Client: The target is a Trp operon repressor homolog from Vibrionaceae.

Target sequence: MSEQPEFSDWQDILALVERATHEKQHEMLLTMLMTPDEREALVARVNILNELLKGENSQRQVSQMLGVGIATITRGSNELKSKSADEKQQLQKLLQSD

Starting antibody Fv, numbered sequentially along each chain: VH: EVQLVQSGAEVKKPGESLKISCKGSGYQSNKYSIGWVRQMPGKGLEWMGYIYLDDPDIRYSEKFKVQVTISADKSISTAYLQWSSLKASDTAMYYCARDKDEEEGGIAFAVWGQGTLVTVSS VL: DIVMTQTPLSLSVTPGQPASISCRSSQSLVDVFFVTALHWYLQKPGQSPQLLIYEGSKRASGVPDRFSGSGSGTDFTLKISRVEAEDVGVYYCMQDLFYPYTFGQGTKVEIK

Predicted structure:
Amino acid sequence: MSEQPEFSDWQDILALVERATHEKQHEMLLTMLMTPDEREALVARVNILNELLKGENSQRQVSQMLGVGIATITRGSNELKSKSADEKQQLQKLLQSD
Amino acid sequence: EVQLVQSGAEVKKPGESLKISCKGSGYQSNKYSIGWVRQMPGKGLEWMGYIYLDDPDIRYSEKFKVQVTISADKSISTAYLQWSSLKASDTAMYYCARDKDEEEGGIAFAVWGQGTLVTVSS
Amino acid sequence: DIVMTQTPLSLSVTPGQPASISCRSSQSLVDVFFVTALHWYLQKPGQSPQLLIYEGSKRASGVPDRFSGSGSGTDFTLKISRVEAEDVGVYYCMQDLFYPYTFGQGTKVEIK
């Protein structure tokens, strides 16, 4: 008999991250799951989304500020356009909390 | 609807200058990029650079940045490709193309001009 | 510069048969938003290039569903499930992840 994978969808991963965070093991989990390059990309994505959500700079100014090509900034803007106003507000609060 | 119309074919001698144009038409803002692509006779496609029309930001491929000048006149939605001194090796088809979405820069060229054939011979 | 390598450079296909074109990049084309910065174009004889597939697998407007794109970070495939006479021309892959934007060498598809 063939076996199915134990983790089958996005919700299973979210549950894993939530448990790891509750147990103070989120650094170990994310470091094991992501390559160094993937971690760097995640940092870059967060900064791009943060600047776009602030709305204080044009896409080209964000590109210059962060040292990221304009095509990537445009893809980030397109990702935000696909989200609801509530989703964007929730993310903005999370990223810009002190 | 959205179209890119390029200036007509050119026959030139080495050493002459040339400026070819690419005009956008249709109901569009100037918030898009125009890329220039060279195709030498019997060869493939080479990206030369782009310009964002609304607030000109120009990017060159390193191979082309001292060979050509890219510019624009946003009041007439037109990008230009210009040589100060043509060489026989500049003989090629030159296409302009714009990105896939209005207000988006540098993403996949969905709209292409008809091409401008430049022939440089003595 | 990201080098894009297409294989084969020439392909002769019996009408109605499938065709497959490979494009390999010298580095991953997945951007920081997990979007694949790989696009496919067709240049029919005597015409300007036209966009077929963008972002690895998305068909451009008006492109028949016999065209499909697939692939992973550095290895990409364009498939035509049943080649028709109107599909002849040169197919190019292109990346816009990093400057300079680069094209593959092209794959000429003909009907035999």

Consultant: The structures and binding effects discussed here are computed predictions, not experimental findings.

Client: Does heavy E104S make this binder stickier to the target?

Consultant: No, it is predicted to be about equally sticky. Heavy E104, in CDR-H3, forms a salt bridge with target K81, while the short, neutral serine makes no lasting contact. That bridge apparently adds little. The starting design remains the incumbent, the best design so far and the basis for each variant.

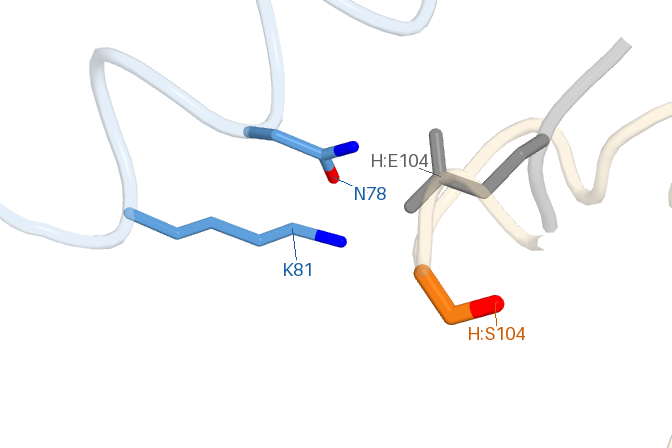
Heavy E104S near target N78 and K81, with the old binder laid onto the new pose, the old side chain gray, the new one orange and target residues blue. These views use one predicted model apiece and draw its polar contacts as dashes; some don't hold up in repeat predictions, and the text doesn't count them.

Client: What does light F33W do to binding?

Consultant: It strengthens predicted binding. In CDR-L1, light F33 rests against target R45, I48, L49, T72, R75 and G76. Tryptophan keeps all of these and adds a hydrogen bond to the target T72 backbone, while neighboring light V32 gains contact with target A44. The larger ring probably fills this pocket better, and its NH offers a donor that phenylalanine lacks. This variant becomes the incumbent.

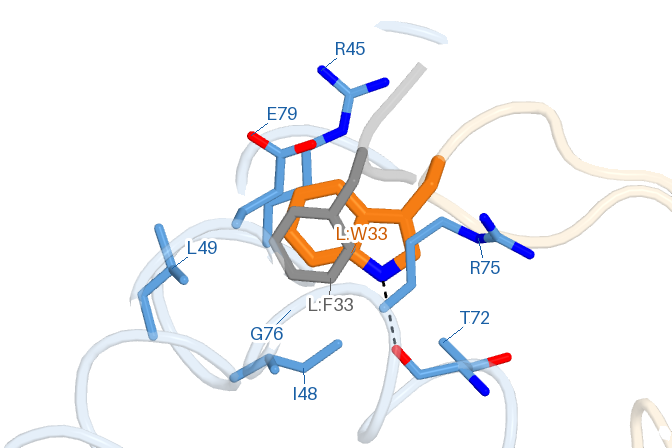
Light F33W among target R45, I48, L49, T72, R75 and G76.

Client: Does light A37D reduce the binder's affinity for the target?

Consultant: No, it raises the predicted affinity. Light A37, also in CDR-L1, has no stable target contact, whereas aspartate forms a salt bridge with target R75. That arginine already pairs with light D31, and it seems to reward another negative charge nearby. The edit joins light F33W in the incumbent.

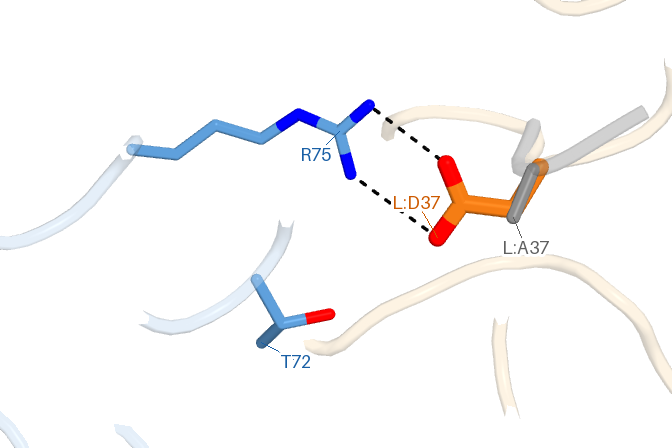
Light A37D beside target T72 and R75.

Client: Briefly: heavy Y52V, light D31L and light L97A together, and binding?

Consultant: They impair it severely in the model. In the incumbent, heavy Y52 in CDR-H2 lies against target R60, light D31 hydrogen-bonds to target T72 and pairs with R75, and light L97 in CDR-L3 shares a backbone hydrogen bond with target G69. The variant cannot be placed reliably, so its contacts are unknown. Losing the aspartate is a plausible cause, but the edits are not separated here. The incumbent stays.

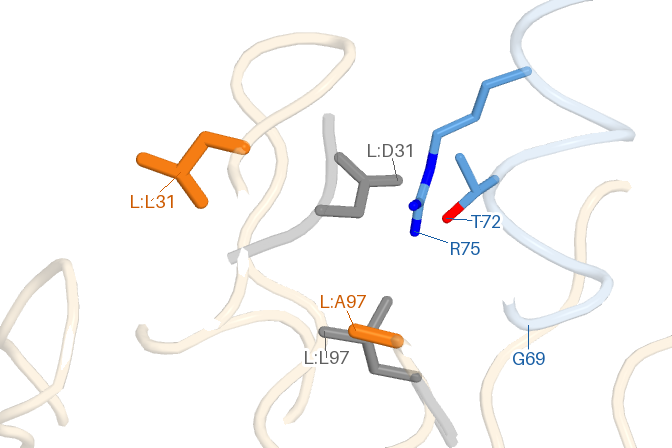
Light L97A and D31L with target G69, T72 and R75.

Client: Do light V32Q, L97I and Y99I make the binder stickier?

Consultant: No, it is predicted to be far less sticky, and the edits are dropped. Light V32 sits against target A41, A44 and R45, its backbone hydrogen-bonding to that arginine. In CDR-L3, light L97 bonds to the target G69 backbone, and light Y99 hydrogen-bonds to target S63 while covering V68 and G69. No trustworthy pose emerges afterward. A polar glutamine may suit the small alanine patch poorly, and isoleucine lacks tyrosine's hydroxyl, but no single edit can be blamed.

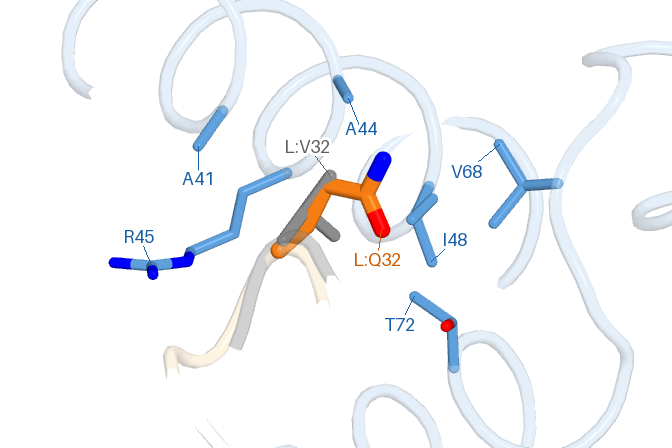
Light V32Q with target A41, A44, R45 and I48.

Client: What does light F98L do to binding?

Consultant: Nothing notable; predicted binding holds steady. At this CDR-L3 position, phenylalanine and leucine both lean on target V68, so the contact does not seem to need an aromatic ring. The incumbent keeps light F98.

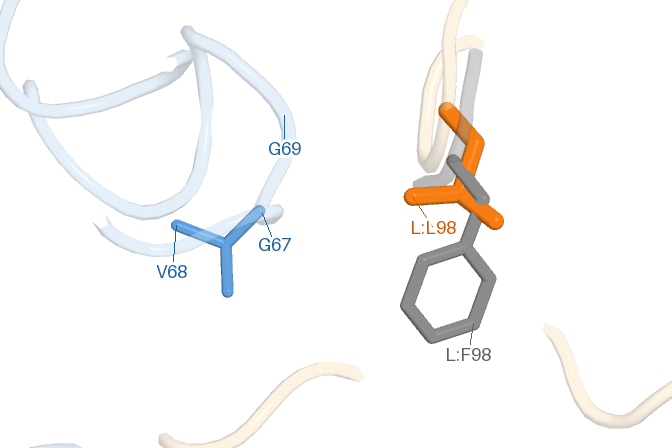
Light F98L beside target G67, V68 and G69.

Client: Does heavy G106P reduce affinity?

Consultant: No, it leaves the computed affinity about as is. The CDR-H3 glycine has no persistent target contact, while proline's ring meets target A71 and R75. The added contact brings no clear gain, and the structure does not say why. The edit is not kept.

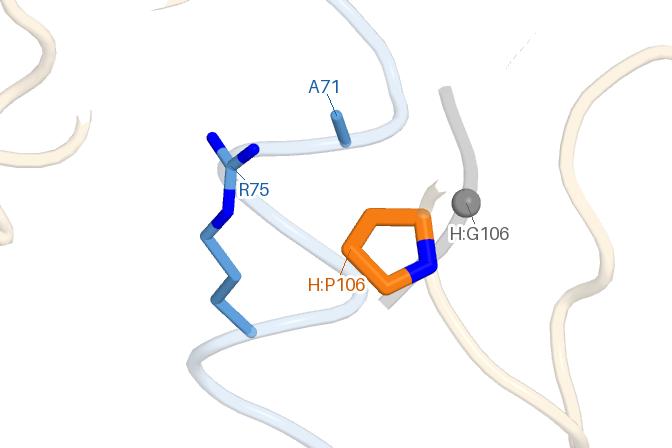
Heavy G106P next to target A71 and R75.

Client: Briefly: light F98N and binding?

Consultant: No real effect is predicted. Phenylalanine's packing against target V68 gives way to an asparagine that only grazes the target loop of G67, V68 and G69. With both leucine and asparagine tolerated, this side chain probably contributes little. The incumbent is unchanged.

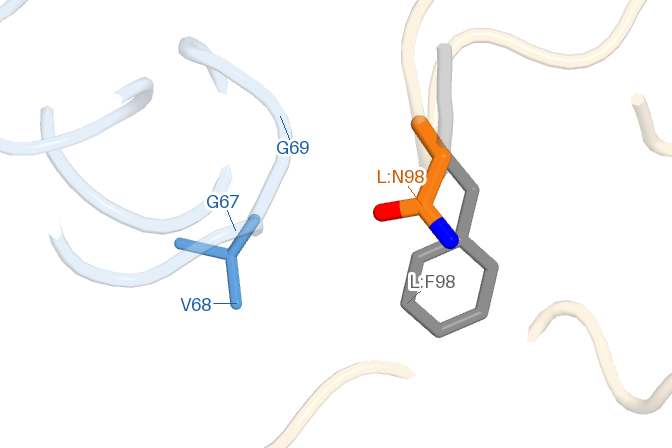
Light F98N beside target G67, V68 and G69.

Client: Does light W33E make the binder stickier?

Consultant: No, much less sticky, by the prediction. The edit removes the ring lying among target R45, I48, L49, T72, R75 and G76, along with its hydrogen bond, and the model finds no dependable binding arrangement. Despite the nearby arginines, glutamate is probably too small and too polar for a pocket partly lined by isoleucine and leucine. Tryptophan stays.

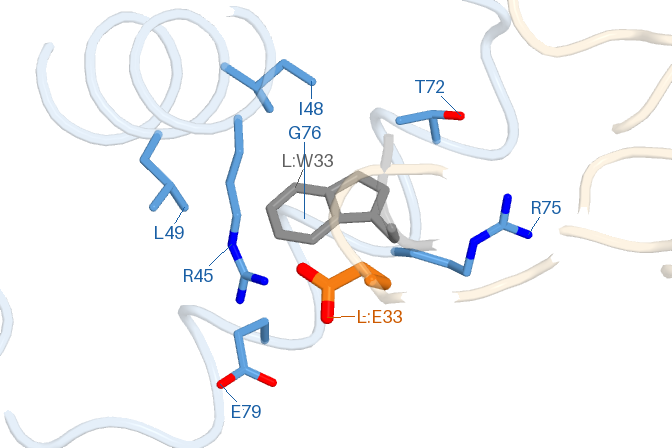
Light W33E among target R45, I48, L49, T72 and R75.

Client: What does light D31W do to binding?

Consultant: It greatly weakens predicted binding. Light D31, in CDR-L1, touches and hydrogen-bonds to target T72 and forms a salt bridge with target R75. Tryptophan removes the charge and adds considerable bulk. Either could matter, but the variant's placement is too uncertain to show new contacts. The incumbent stands.

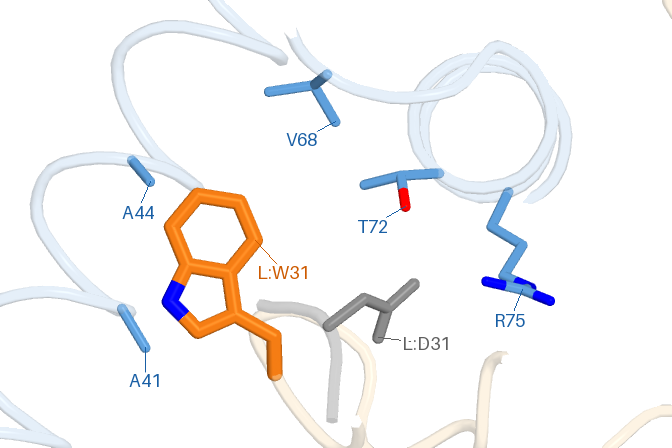
Light D31W with target A41, A44, V68, T72 and R75.

Client: Does light D31T reduce affinity?

Consultant: Yes, it reduces the predicted affinity sharply. Threonine loses the links to target T72 and R75 and merely brushes target A41 and R45. Elsewhere, heavy I58 and R59 gain hydrogen bonds to target Q64, and light S28 meets target D37, which suggests a shifted pose. Since a small polar residue also fares badly, bulk alone is an unlikely explanation at light position 31; the carboxylate appears to matter. The incumbent keeps aspartate.

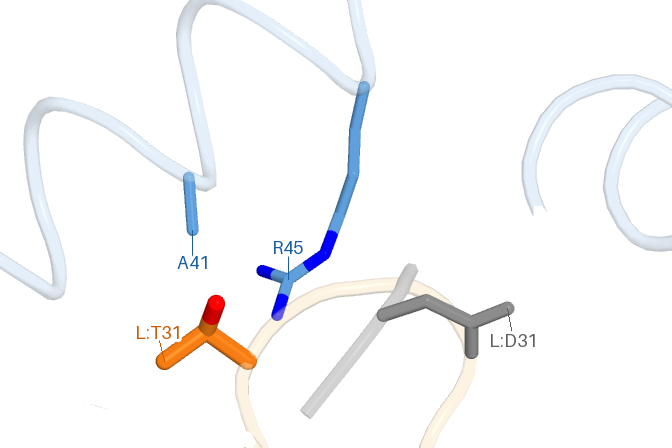
Light D31T near target A41 and R45, with the old binder laid onto the new pose.

Client: Briefly: light W33N, F34Y and F98H, and binding?

Consultant: They impair modelled binding heavily and are discarded. Beforehand, light W33 fills its pocket, its CDR-L1 neighbor F34 skims target E38, A41 and R45, and light F98 rests on target V68. Afterward there is no reliable pose to inspect. Losing tryptophan is the likeliest cause, given the earlier single edits at light positions 33 and 98, though this variant does not isolate it.

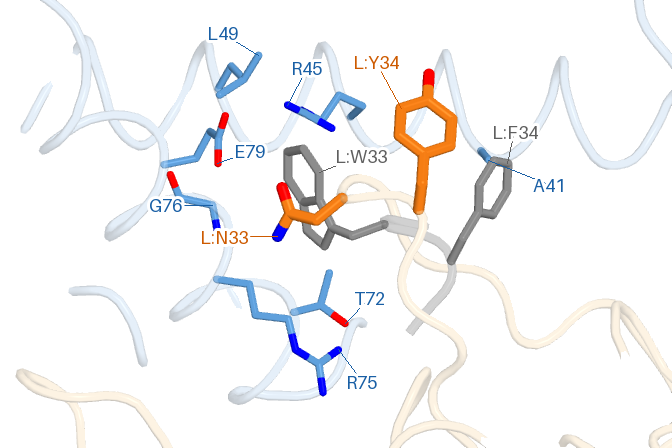
Light W33N and F34Y with target A41, R45, L49, T72 and R75.

Client: Does light V32M make the binder stickier?

Consultant: No, it is expected to be less sticky. Methionine keeps valine's contacts with target A41, A44 and R45 and reaches I48 and V68, but the backbone hydrogen bond to target R45 disappears. New hydrogen bonds join heavy I58 and R59 to target Q64, and light D37 to target T72. The longer side chain may push CDR-L1 out of its preferred seat, at a cost the extra contacts do not repay. Valine stays.

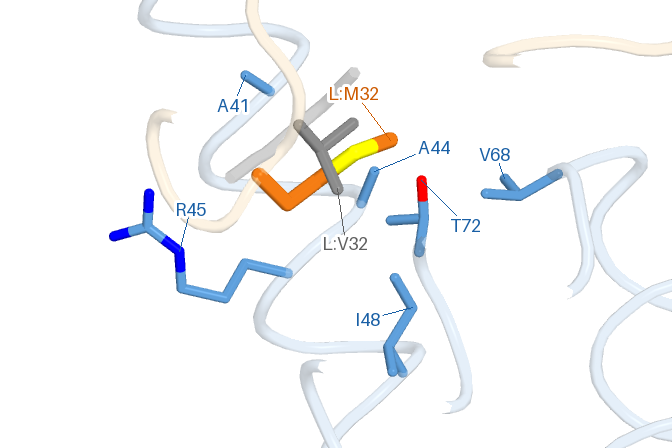
Light V32M against target A41, A44, R45, I48 and V68.

Client: What do heavy E102K, heavy E103L and light D96Y do to binding?

Consultant: They weaken predicted binding by a wide margin. In CDR-H3, heavy E102 has a salt bridge with target R60, whereas lysine only brushes target Q59. Heavy position 103 hardly reaches target N78 and K81 with either residue. In CDR-L3, light D96 trades a faint contact with target G69 for tyrosine packing against target A71. Removing three acids and adding a base probably suits this arginine-rich surface poorly, but each edit's share is unknown. None is kept.

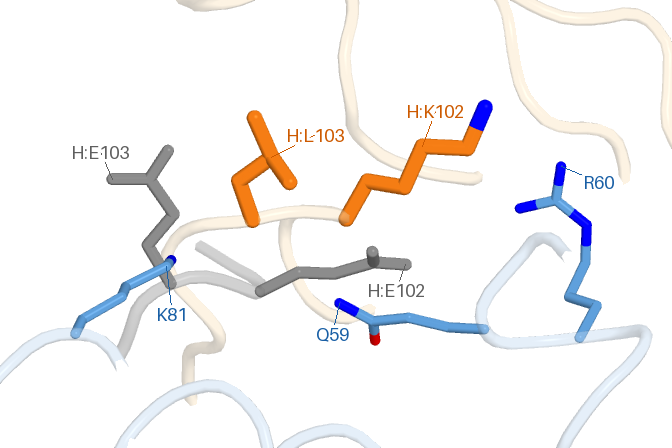
Heavy E102K and E103L with target Q59, R60 and K81, with the old binder laid onto the new pose.

Client: Does light W33L reduce affinity?

Consultant: Yes, the computed affinity falls steeply. Leucine can supply neither tryptophan's broad face in the pocket by target I48 and L49 nor its hydrogen bond to the target T72 backbone, and no convincing pose results. Hydrophobicity alone seems insufficient: of the residues seen here, only the aromatic ones support a defined complex. The incumbent holds.

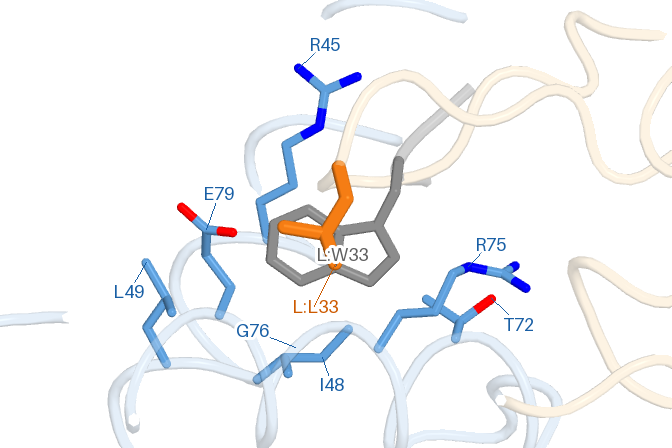
Light W33L among target R45, I48, L49, T72 and R75.

Client: Briefly: heavy D99I, heavy D101N and light L97F, and binding?

Consultant: They improve it in the prediction, and all three enter the incumbent. In CDR-H3, heavy position 99 has no lasting target contact before or after, and heavy position 101 goes from none to a glancing touch on target T74. Light F97 loses leucine's backbone hydrogen bond to target G69 and only skims that residue, while light F98 gains packing against target G67. These contacts do not readily explain the gain. A change in loop shape is possible, but no one edit can take the credit.

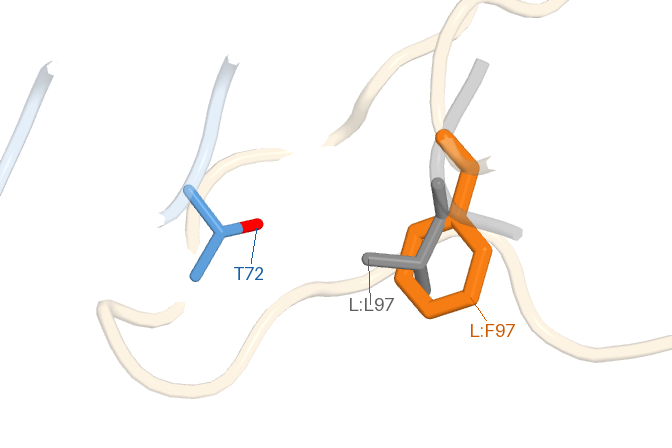
Light L97F near target T72.

Client: Does heavy I58T make the binder stickier?

Consultant: No, the model has it about equally sticky. Neither isoleucine nor threonine holds a target contact at this CDR-H2 position, which probably explains the indifference. The heavy E103 backbone gains a hydrogen bond to target K81, without evident benefit. The incumbent keeps isoleucine.

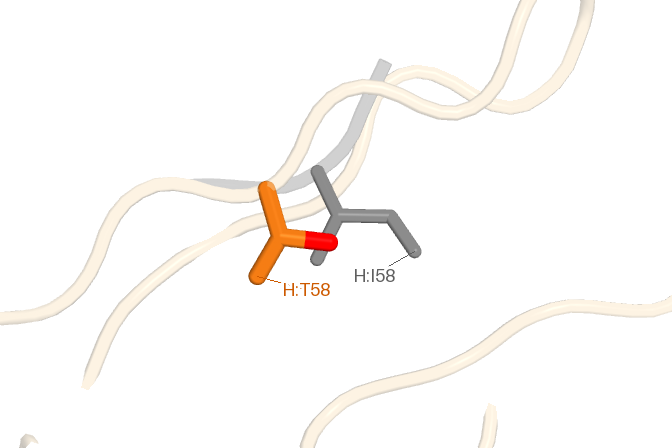
Heavy I58T, with no target residue close enough to be drawn.

Client: Which design comes out best overall?

Consultant: The one carrying light F33W, A37D and L97F with heavy D99I and D101N. It is predicted to bind far better than the start, with moderate confidence in the modelled interface.

Its sequence: VH: EVQLVQSGAEVKKPGESLKISCKGSGYQSNKYSIGWVRQMPGKGLEWMGYIYLDDPDIRYSEKFKVQVTISADKSISTAYLQWSSLKASDTAMYYCARIKNEEEGGIAFAVWGQGTLVTVSS VL: DIVMTQTPLSLSVTPGQPASISCRSSQSLVDVWFVTDLHWYLQKPGQSPQLLIYEGSKRASGVPDRFSGSGSGTDFTLKISRVEAEDVGVYYCMQDFFYPYTFGQGTKVEIK

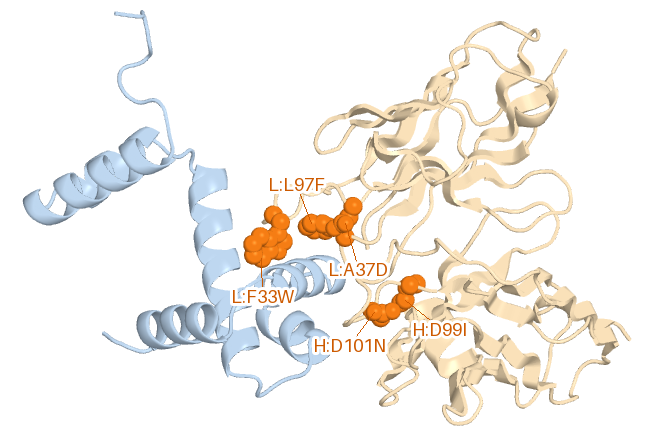
The whole final complex, with the target pale blue, the binder pale orange and side chains that differ from the start as orange spheres.

Client: So what does this target want from a binder?

Consultant: The predictions favor an interface centered on CDR-L1. Light position 33 wants a large aromatic, preferably tryptophan, lying against target R45, I48 and L49 and bonding to the target T72 backbone. Light position 32 favors compact valine against target A41 and A44. Target R75 favors surrounding acids: light D31 and D37 have support from single edits, and light E55 also pairs with it in the final model. Target R60 is held by heavy Y52 and the acidic heavy D57 and E102, though their individual contributions are untested.

The predictions argue against replacing light D31, putting a nonaromatic residue at light position 33, or lengthening light V32, and less directly against stripping acids that face the target's arginines. Light position 98 and heavy positions 58, 104 and 106 tolerate the single edits tried. Extra contacts alone are a poor guide; the clearest predicted gains come from matching the aromatic pocket and the charge of target R75.